Single-residue changes in a minibinder against an EthD family reductase

The target was an EthD family reductase from Alphaproteobacteria.

Target sequence: MLTLCAYYEGDVPEGDRQRFDDHVRNIHLPLVARYPGLHSLRYHRGTPWNGAGPDHYLAFELGFASRADFDRAMASDIRRQAREDVGNFLPLFRGTVRHVLHETDDIPVPG

Starting binder sequence: SFDPDEDQVLQPIVRAEYAVRKARQARKDGDRATFEKYLGELADNVAKAEKAYGELADPTTEYAQDSRRRIEQLKRDLAELQG

Predicted structure:
């Protein structure tokens, strides 16, 4: 399994936060969900740990069952549309966005 | 194909495109402080986009060619807003 993650490292100023979060949740993620070959889609909202603020405001997690599925998604028209939509919310974000591709193994949890 | 370097180019491009829109609106509104802020952000992000573009391993991809076209338009926009 391959997992593509996008880590949003920073924050959104309070005046823009609702607009940013609403666009991501109601427009961008539903578009990403239409990727051909996509096996799973999760998003993570950063939360404080040990009194420190989160390093990531949010993260997207896109799961693919195979390299072939990943390649099909990245070559798709949905990918083009998703990249175009980034311009509608990324400018409201103060920080950086890193993309990381993982080889993922699920480890069964007893119990 | 996924290329992390293409994301390094895309991010300053979309920020610069936003800065063009904000600077133009501020100019229309007579808001000099906001205009100068976004003119500065535009210039900074054009520089970042050019640097990231020059570091691309494969400038022949569709995304790289689209990025090139957008950077050239942003340079024209910057010149217009500075003049």
């Amino acid at each position: 399994m391959l997992t593509l993650c996008a880590y949003y490292e920073g924050d959104v100023p309070e005046g823009d936060r609702q607009r940013f979060d609403d666009h991501v949740r109601n427009i961008h993620l539903p578009l990403v969900a239409r990727y051909p070959g996509l096996h799973s889609l999760r998003y993570h909202r950063g939360t404080p740990w040990n009194g420190a603020g989160p390093d990531h405001y949010l993260a997207f997690e896109l799961g693919f069952a195979s390299r072939a599925d990943f390649d099909r998604a990245m070559a798709s028209d949905i990918r083009r549309q998703a990249r175009e939509d980034v311009g509608n919310f990324l400018p409201l974000f103060r920080g950086t966005v890193r993309h990381v591709l993982h080889e993922t193994d699920d480890i069964p949890v007893p119990g | 194909s996924f290329d992390p370097d293409e994301d390094q180019v895309l991010q300053p491009i979309v920020r610069a495109e936003y800065a063009v829109r904000k600077a133009r609106q501020a100019r229309k509104d007579g808001d000099r402080a906001t205009f100068e802020k976004y003119l500065g952000e535009l210039a900074d992000n054009v520089a970042k986009a050019e640097k990231a573009y020059g570091e691309l391993a494969d400038p022949t991809t569709e995304y790289a060619q689209d990025s090139r076209r957008r950077i050239e338009q942003l340079k024209r926009d910057l010149a217009e807003l500075q003049g």

All structures and binding effects described here were computed rather than measured.

1. The first candidate carried P12L, at a position in the binder's helix 1 where proline made no steady target contact. Predicted binding improved, and this became the parent sequence. Leu12 also stayed clear of the target, but binder Val14 gained contact with target Pro91, and binder Tyr18 with target Leu92. Removing a helix-distorting proline may have seated the helix better.

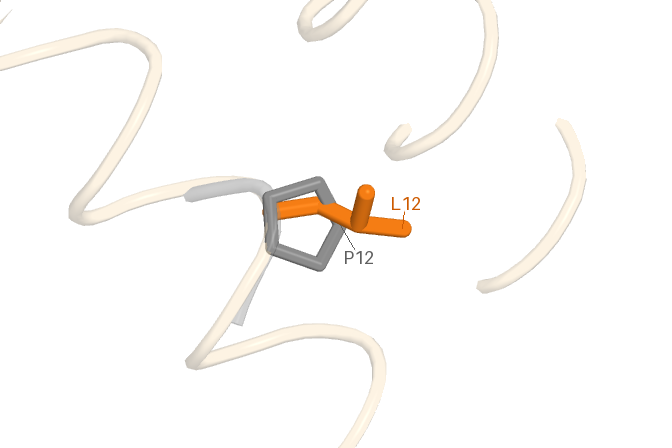
P12L, with no target residue near enough to draw; in the close-ups the old side chain is gray, the new one orange and target residues blue. Here and below, any dashes link polar atoms that lie close in one sampled model; only those that persist from model to model count as bonds in the text.

2. Binder Gln11, in helix 1, lay against target Leu90 and Val97 and hydrogen-bonded to the Val97 backbone. With Q11A, the binder was predicted to bind less readily, and the parent was kept. Alanine only grazed Leu90, probably lacking both the reach and the polar group needed to engage the Val97 strand.

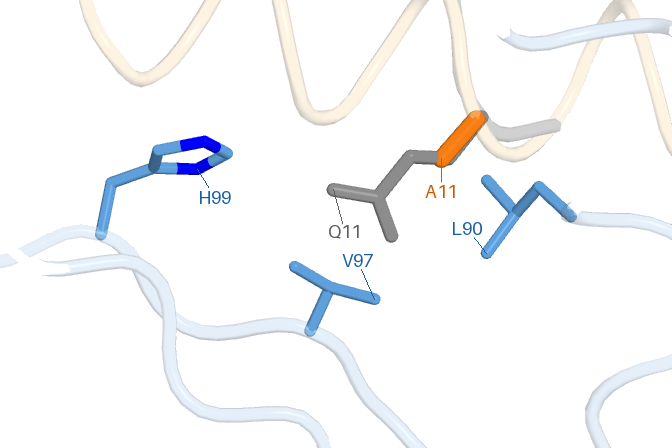
Q11A beside target Leu90, Val97 and His99.

3. L10W replaced a helix 1 leucine that rested on target Arg83 and Val86. This change was predicted to make binding far worse and was dropped. Tryptophan touched the same residues, but binder Phe2, Asp7 and Tyr18 lost contact with target Phe70, His99 and Leu92, respectively. The bulky ring may have shifted the binder in its site.

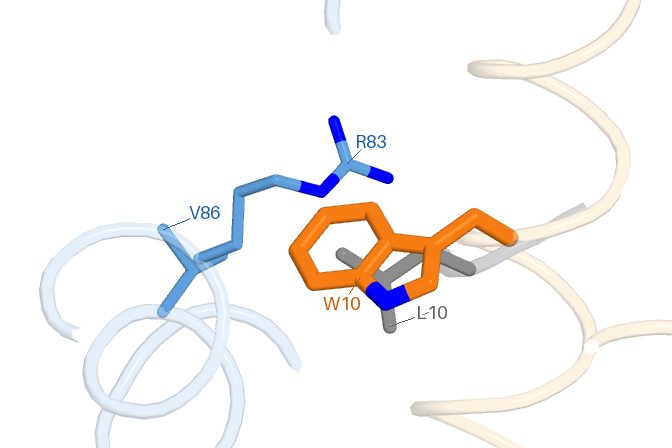
L10W beside target Arg83 and Val86.

4. F2Y altered the binder's N-terminal loop, where Phe2 nestled among target Leu4, Phe70, Met74, Arg79 and His99. Predicted binding held, and the parent was unchanged. Tyrosine kept these contacts except His99, suggesting that this largely hydrophobic pocket tolerated a hydroxyl on the ring.

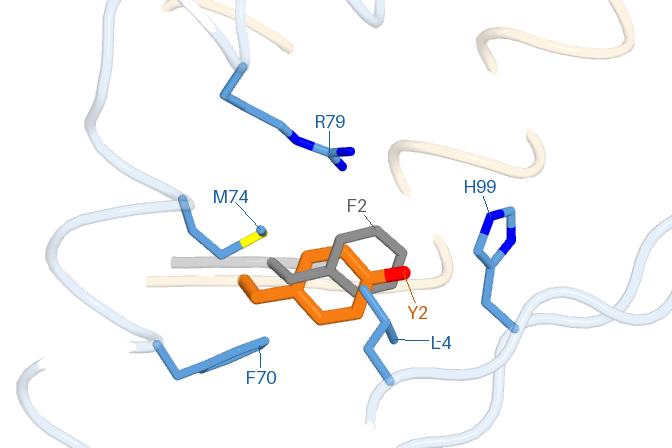
F2Y among target Leu4, Phe70, Met74, Arg79 and His99.

5. Binder Arg15, in helix 1, hydrogen-bonded to the backbone of target Phe93 and Gly95. Given R15N, the binder was expected to bind far less readily, so arginine stayed. Asparagine lost those bonds and merely brushed target Leu90 and Pro91. It was probably too short to reach the backbone carbonyls, and it lacked a positive charge to attract them.

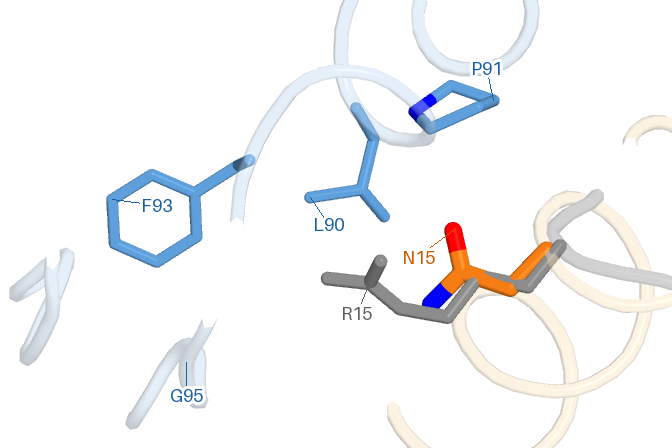
R15N with target Leu90, Pro91, Phe93 and Gly95.

6. F2L replaced the binder's aromatic ring in the pocket around target Leu4, Phe70 and Met74. The candidate was predicted to bind worse and was set aside. Leucine kept those contacts but no longer reached target Arg79 or His99. Since tyrosine had been tolerated, a broad aromatic ring probably filled the pocket better than a smaller aliphatic group.

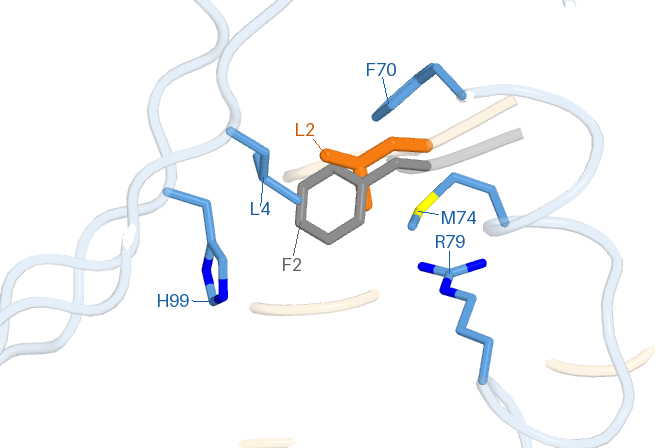
F2L among target Leu4, Phe70, Met74, Arg79 and His99.

7. V14T changed a helix 1 valine that sat against target Gly87, Leu90 and Pro91. Predicted binding worsened greatly, and the parent was retained. The candidate could not be placed reliably on the target, so its contacts were unknown. Threonine resembles valine in shape, which pointed to the cost of putting a hydroxyl against a nonpolar surface.

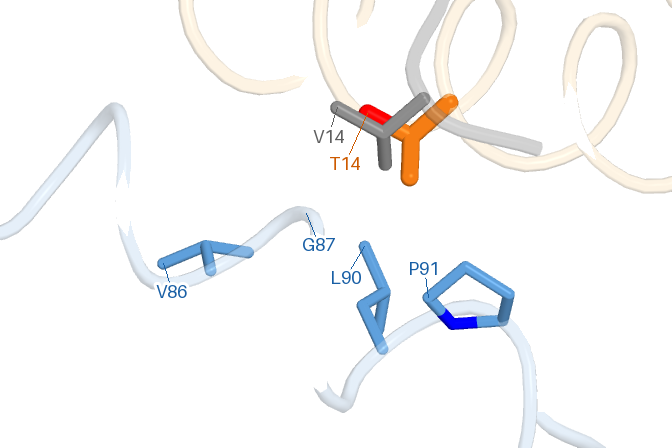
V14T with target Val86, Gly87, Leu90 and Pro91.

8. Binder Lys37, in helix 2, lay near the similarly charged target Arg94. With K37Y, the binder was predicted to bind about as before, and the change was not adopted. Tyrosine made no lasting target contact. Any repulsion it relieved was apparently minor.

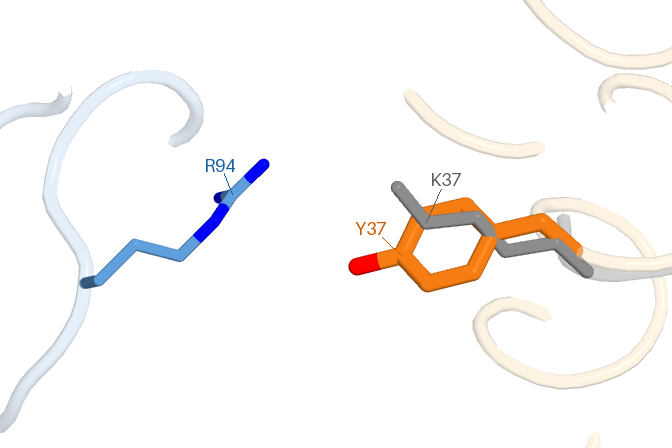
K37Y near target Arg94.

9. F2D put an acid in place of the binder phenylalanine that contacted target Leu4, Phe70, Met74, Arg79 and His99. It was predicted to make binding far worse and was discarded. Aspartate formed a salt bridge with Arg79 but gave up the hydrophobic contacts. The ion pair apparently could not compensate for vacating the pocket.

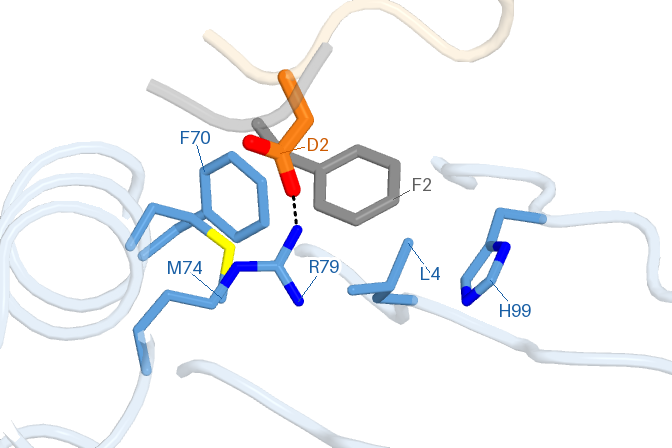
F2D with target Leu4, Phe70, Met74, Arg79 and His99.

10. Y18G removed the helix 1 side chain that covered target Pro91 and Leu92. Predicted binding fell sharply, so tyrosine was kept. Glycine had no stable contact with the target. The loss of nonpolar packing was a likely cause, although glycine's flexibility may also have weakened the helix.

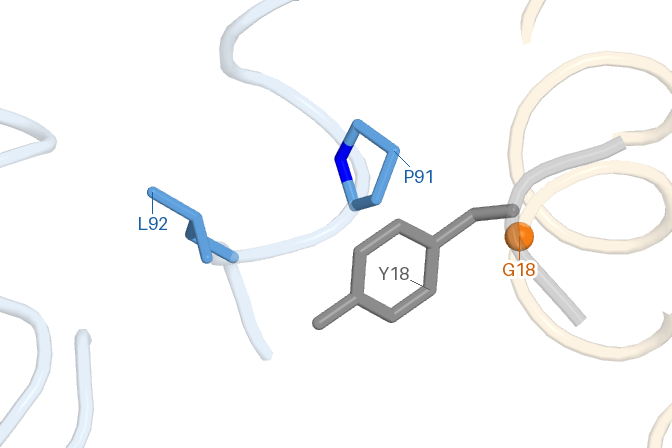
Y18G beside target Pro91 and Leu92.

11. Binder Asp7, in helix 1, touched target His99 but in the parent lacked its original salt bridges to target Arg79 and Arg83. With D7E, the binder was predicted to bind more readily, and this became the parent sequence. Glutamate paired with both arginines while still touching His99, probably because its extra methylene gave it the reach. Binder Gln8 also gained a hydrogen bond to the backbone of target Val97.

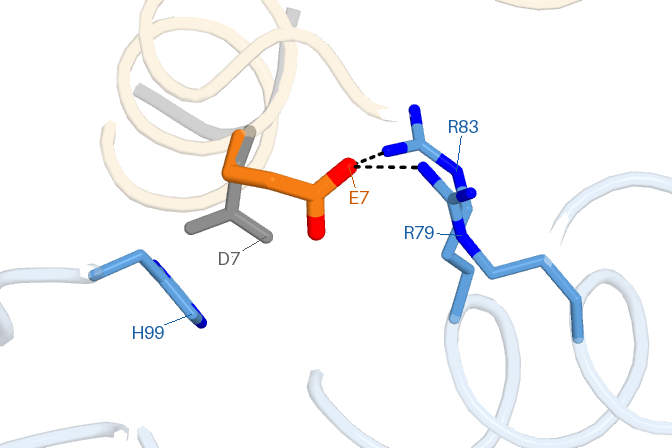
D7E with target Arg79, Arg83 and His99.

12. E7K reversed the charge of the binder glutamate that bridged target Arg79 and Arg83 and touched His99. The candidate was expected to bind far worse, and glutamate stayed. No dependable binding pose emerged. Lysine presumably exchanged attraction to the arginines for repulsion.

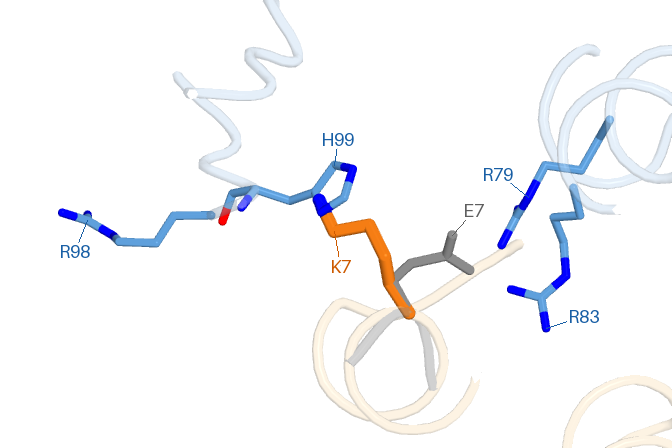
E7K overlaid on the parent's pose, with target Arg79, Arg83, Arg98 and His99.

13. A33K changed a helix 2 alanine that had no steady contact with the target. Predicted binding held, and the parent was kept. Lysine likewise remained outside the interface, which probably explained the tolerance.

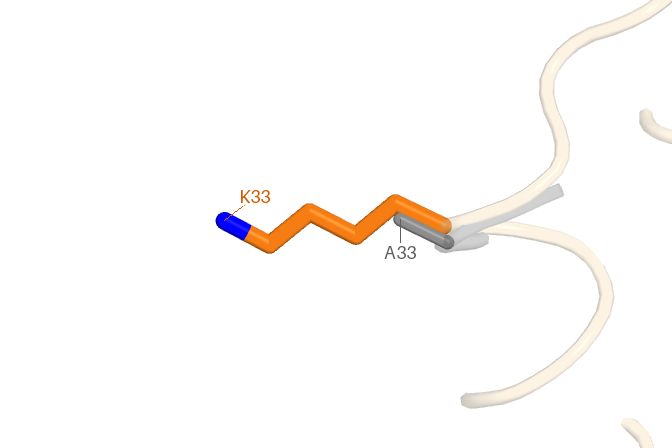
A33K, with no target residue near enough to draw.

14. Binder Lys48, also in helix 2, made no lasting target contact. With K48R, the binder was predicted to bind much as before, and the change was not carried forward. Arginine preserved the charge and found no partner on the target.

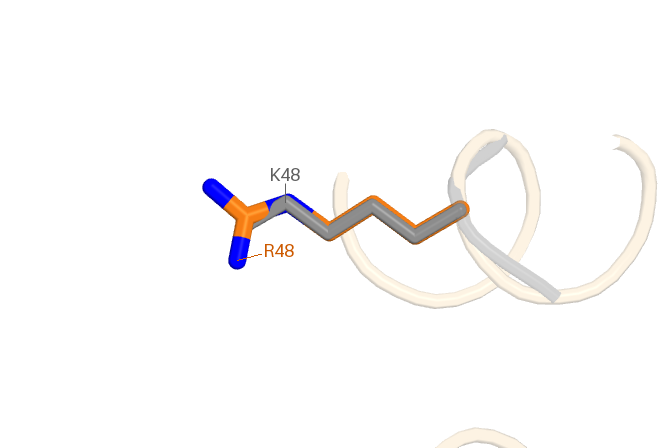
K48R, with no target residue close enough to show.

15. R15K replaced the binder arginine that bonded to the backbone of target Phe93 and Gly95. The candidate was predicted to bind about equally well, and the parent stood. Lysine made the same hydrogen bonds. Together with the asparagine result, this suggested that a long, positively charged donor mattered more than arginine itself.

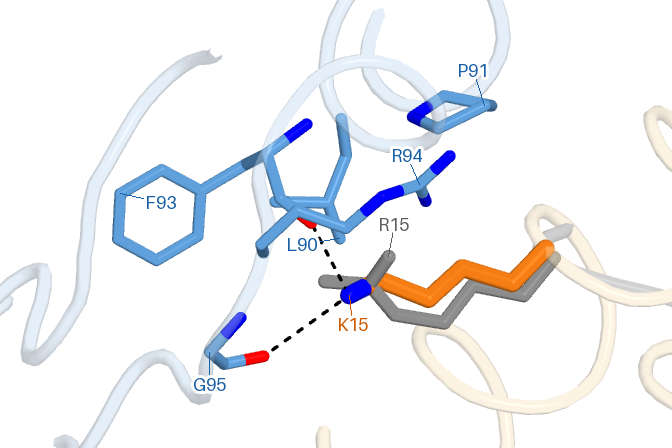
R15K with target Leu90, Pro91, Phe93, Arg94 and Gly95.

16. V14F enlarged the helix 1 valine, which in this parent contacted target Gly87 and Leu90. Predicted binding improved, and the candidate became the parent sequence. The ring lay across target Glu84, Val86 and Gly87, and binder Arg70, in helix 3, gained a salt bridge with Glu84. Because Gly87 has no side chain, it probably left room for a larger nonpolar group, a preference consistent with the threonine result.

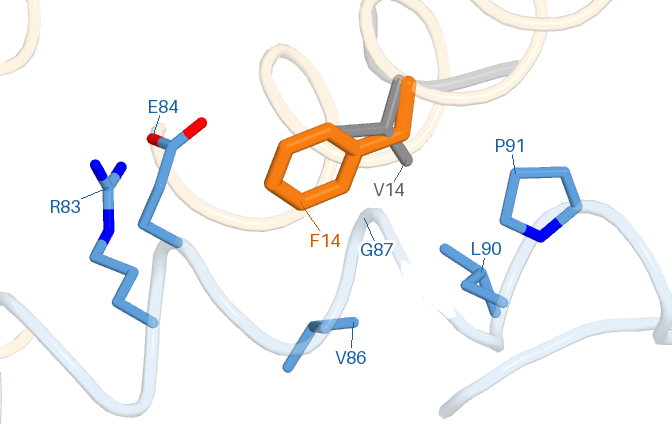
V14F with target Arg83, Glu84, Val86, Gly87, Leu90 and Pro91.

17. Binder Glu7 now packed against target Arg83 and His99 while forming salt bridges with Arg79 and Arg83. Given E7L, the binder was predicted to bind far less readily, and the parent was retained. Leucine kept only the His99 contact, suggesting that packing alone could not replace charge pairing.

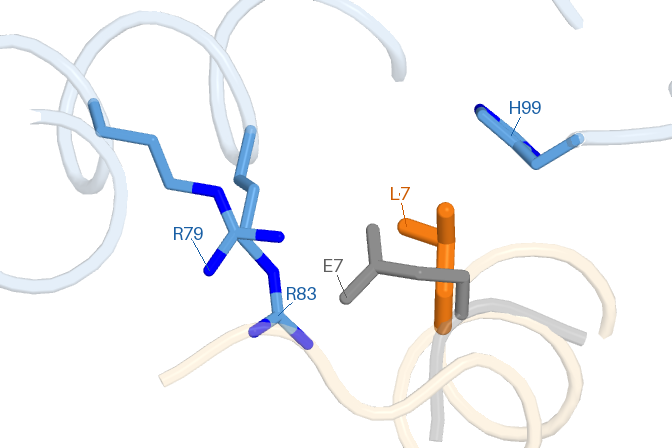
E7L with target Arg79, Arg83 and His99.

18. E7Q substituted an amide for the binder carboxylate that paired with target Arg79 and Arg83. This change was predicted to make binding worse and was not kept. Glutamine hydrogen-bonded to Arg79 and touched target His99, but formed no salt bridge. Its loss was milder than that with leucine or lysine, implying that polarity helped but negative charge suited the site best.

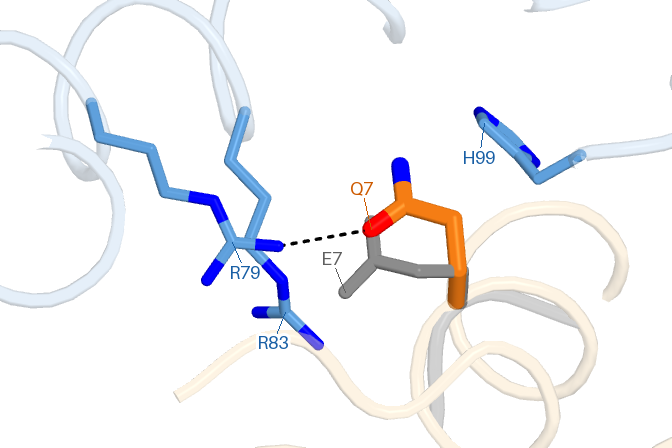
E7Q with target Arg79, Arg83 and His99.

19. Q8I replaced the helix 1 glutamine that hydrogen-bonded to the backbone of target Val97. Predicted binding held, and the parent was unchanged. Isoleucine made no steady target contact, so that hydrogen bond apparently contributed little.

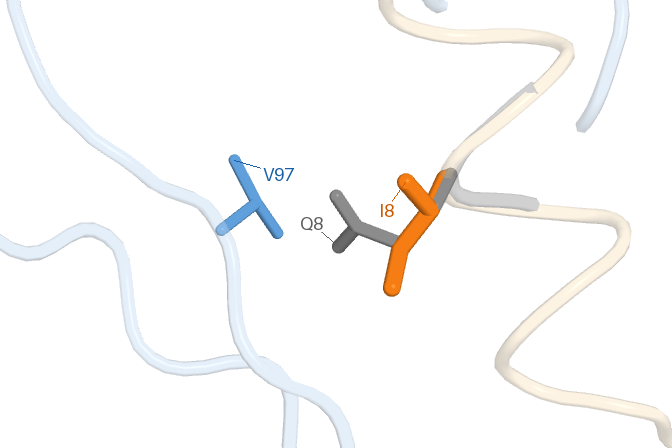
Q8I beside target Val97.

The best design combined P12L, D7E and V14F. It was predicted to bind far better than the starting binder, and its interface was modelled with confidence.

Final binder sequence: SFDPDEEQVLQLIFRAEYAVRKARQARKDGDRATFEKYLGELADNVAKAEKAYGELADPTTEYAQDSRRRIEQLKRDLAELQG

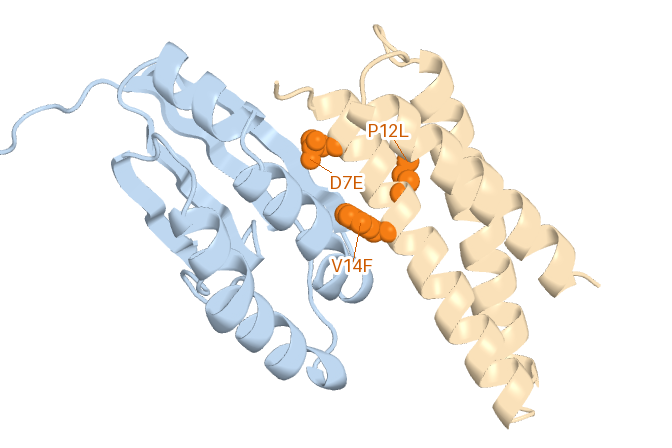
The final complex, with the target pale blue, the binder pale orange and the side chains that differ from the start as orange spheres.

The predictions favored an interface carried mainly by the binder's N-terminal loop and helix 1. Position 2 called for an aromatic ring in the pocket of target Leu4, Phe70 and Met74, and position 7 for a glutamate reaching target Arg79 and Arg83. Glutamine was preferred to alanine at position 11, against target Leu90 and Val97. Position 14 favored a large nonpolar ring over target Gly87, position 15 an arginine or lysine bonding to the backbone of target Phe93 and Gly95, and position 18 a tyrosine covering target Pro91 and Leu92. Binder positions 8, 33, 37 and 48 tolerated the changes tried.

The predictions disfavored a smaller or acidic residue at binder position 2, a neutral or positive one at 7, tryptophan in place of leucine at 10, a small polar residue at 14, and shortened side chains at 11, 15 and 18. They also favored leucine over proline at position 12, where the shape of the helix probably mattered more than direct contact with the target.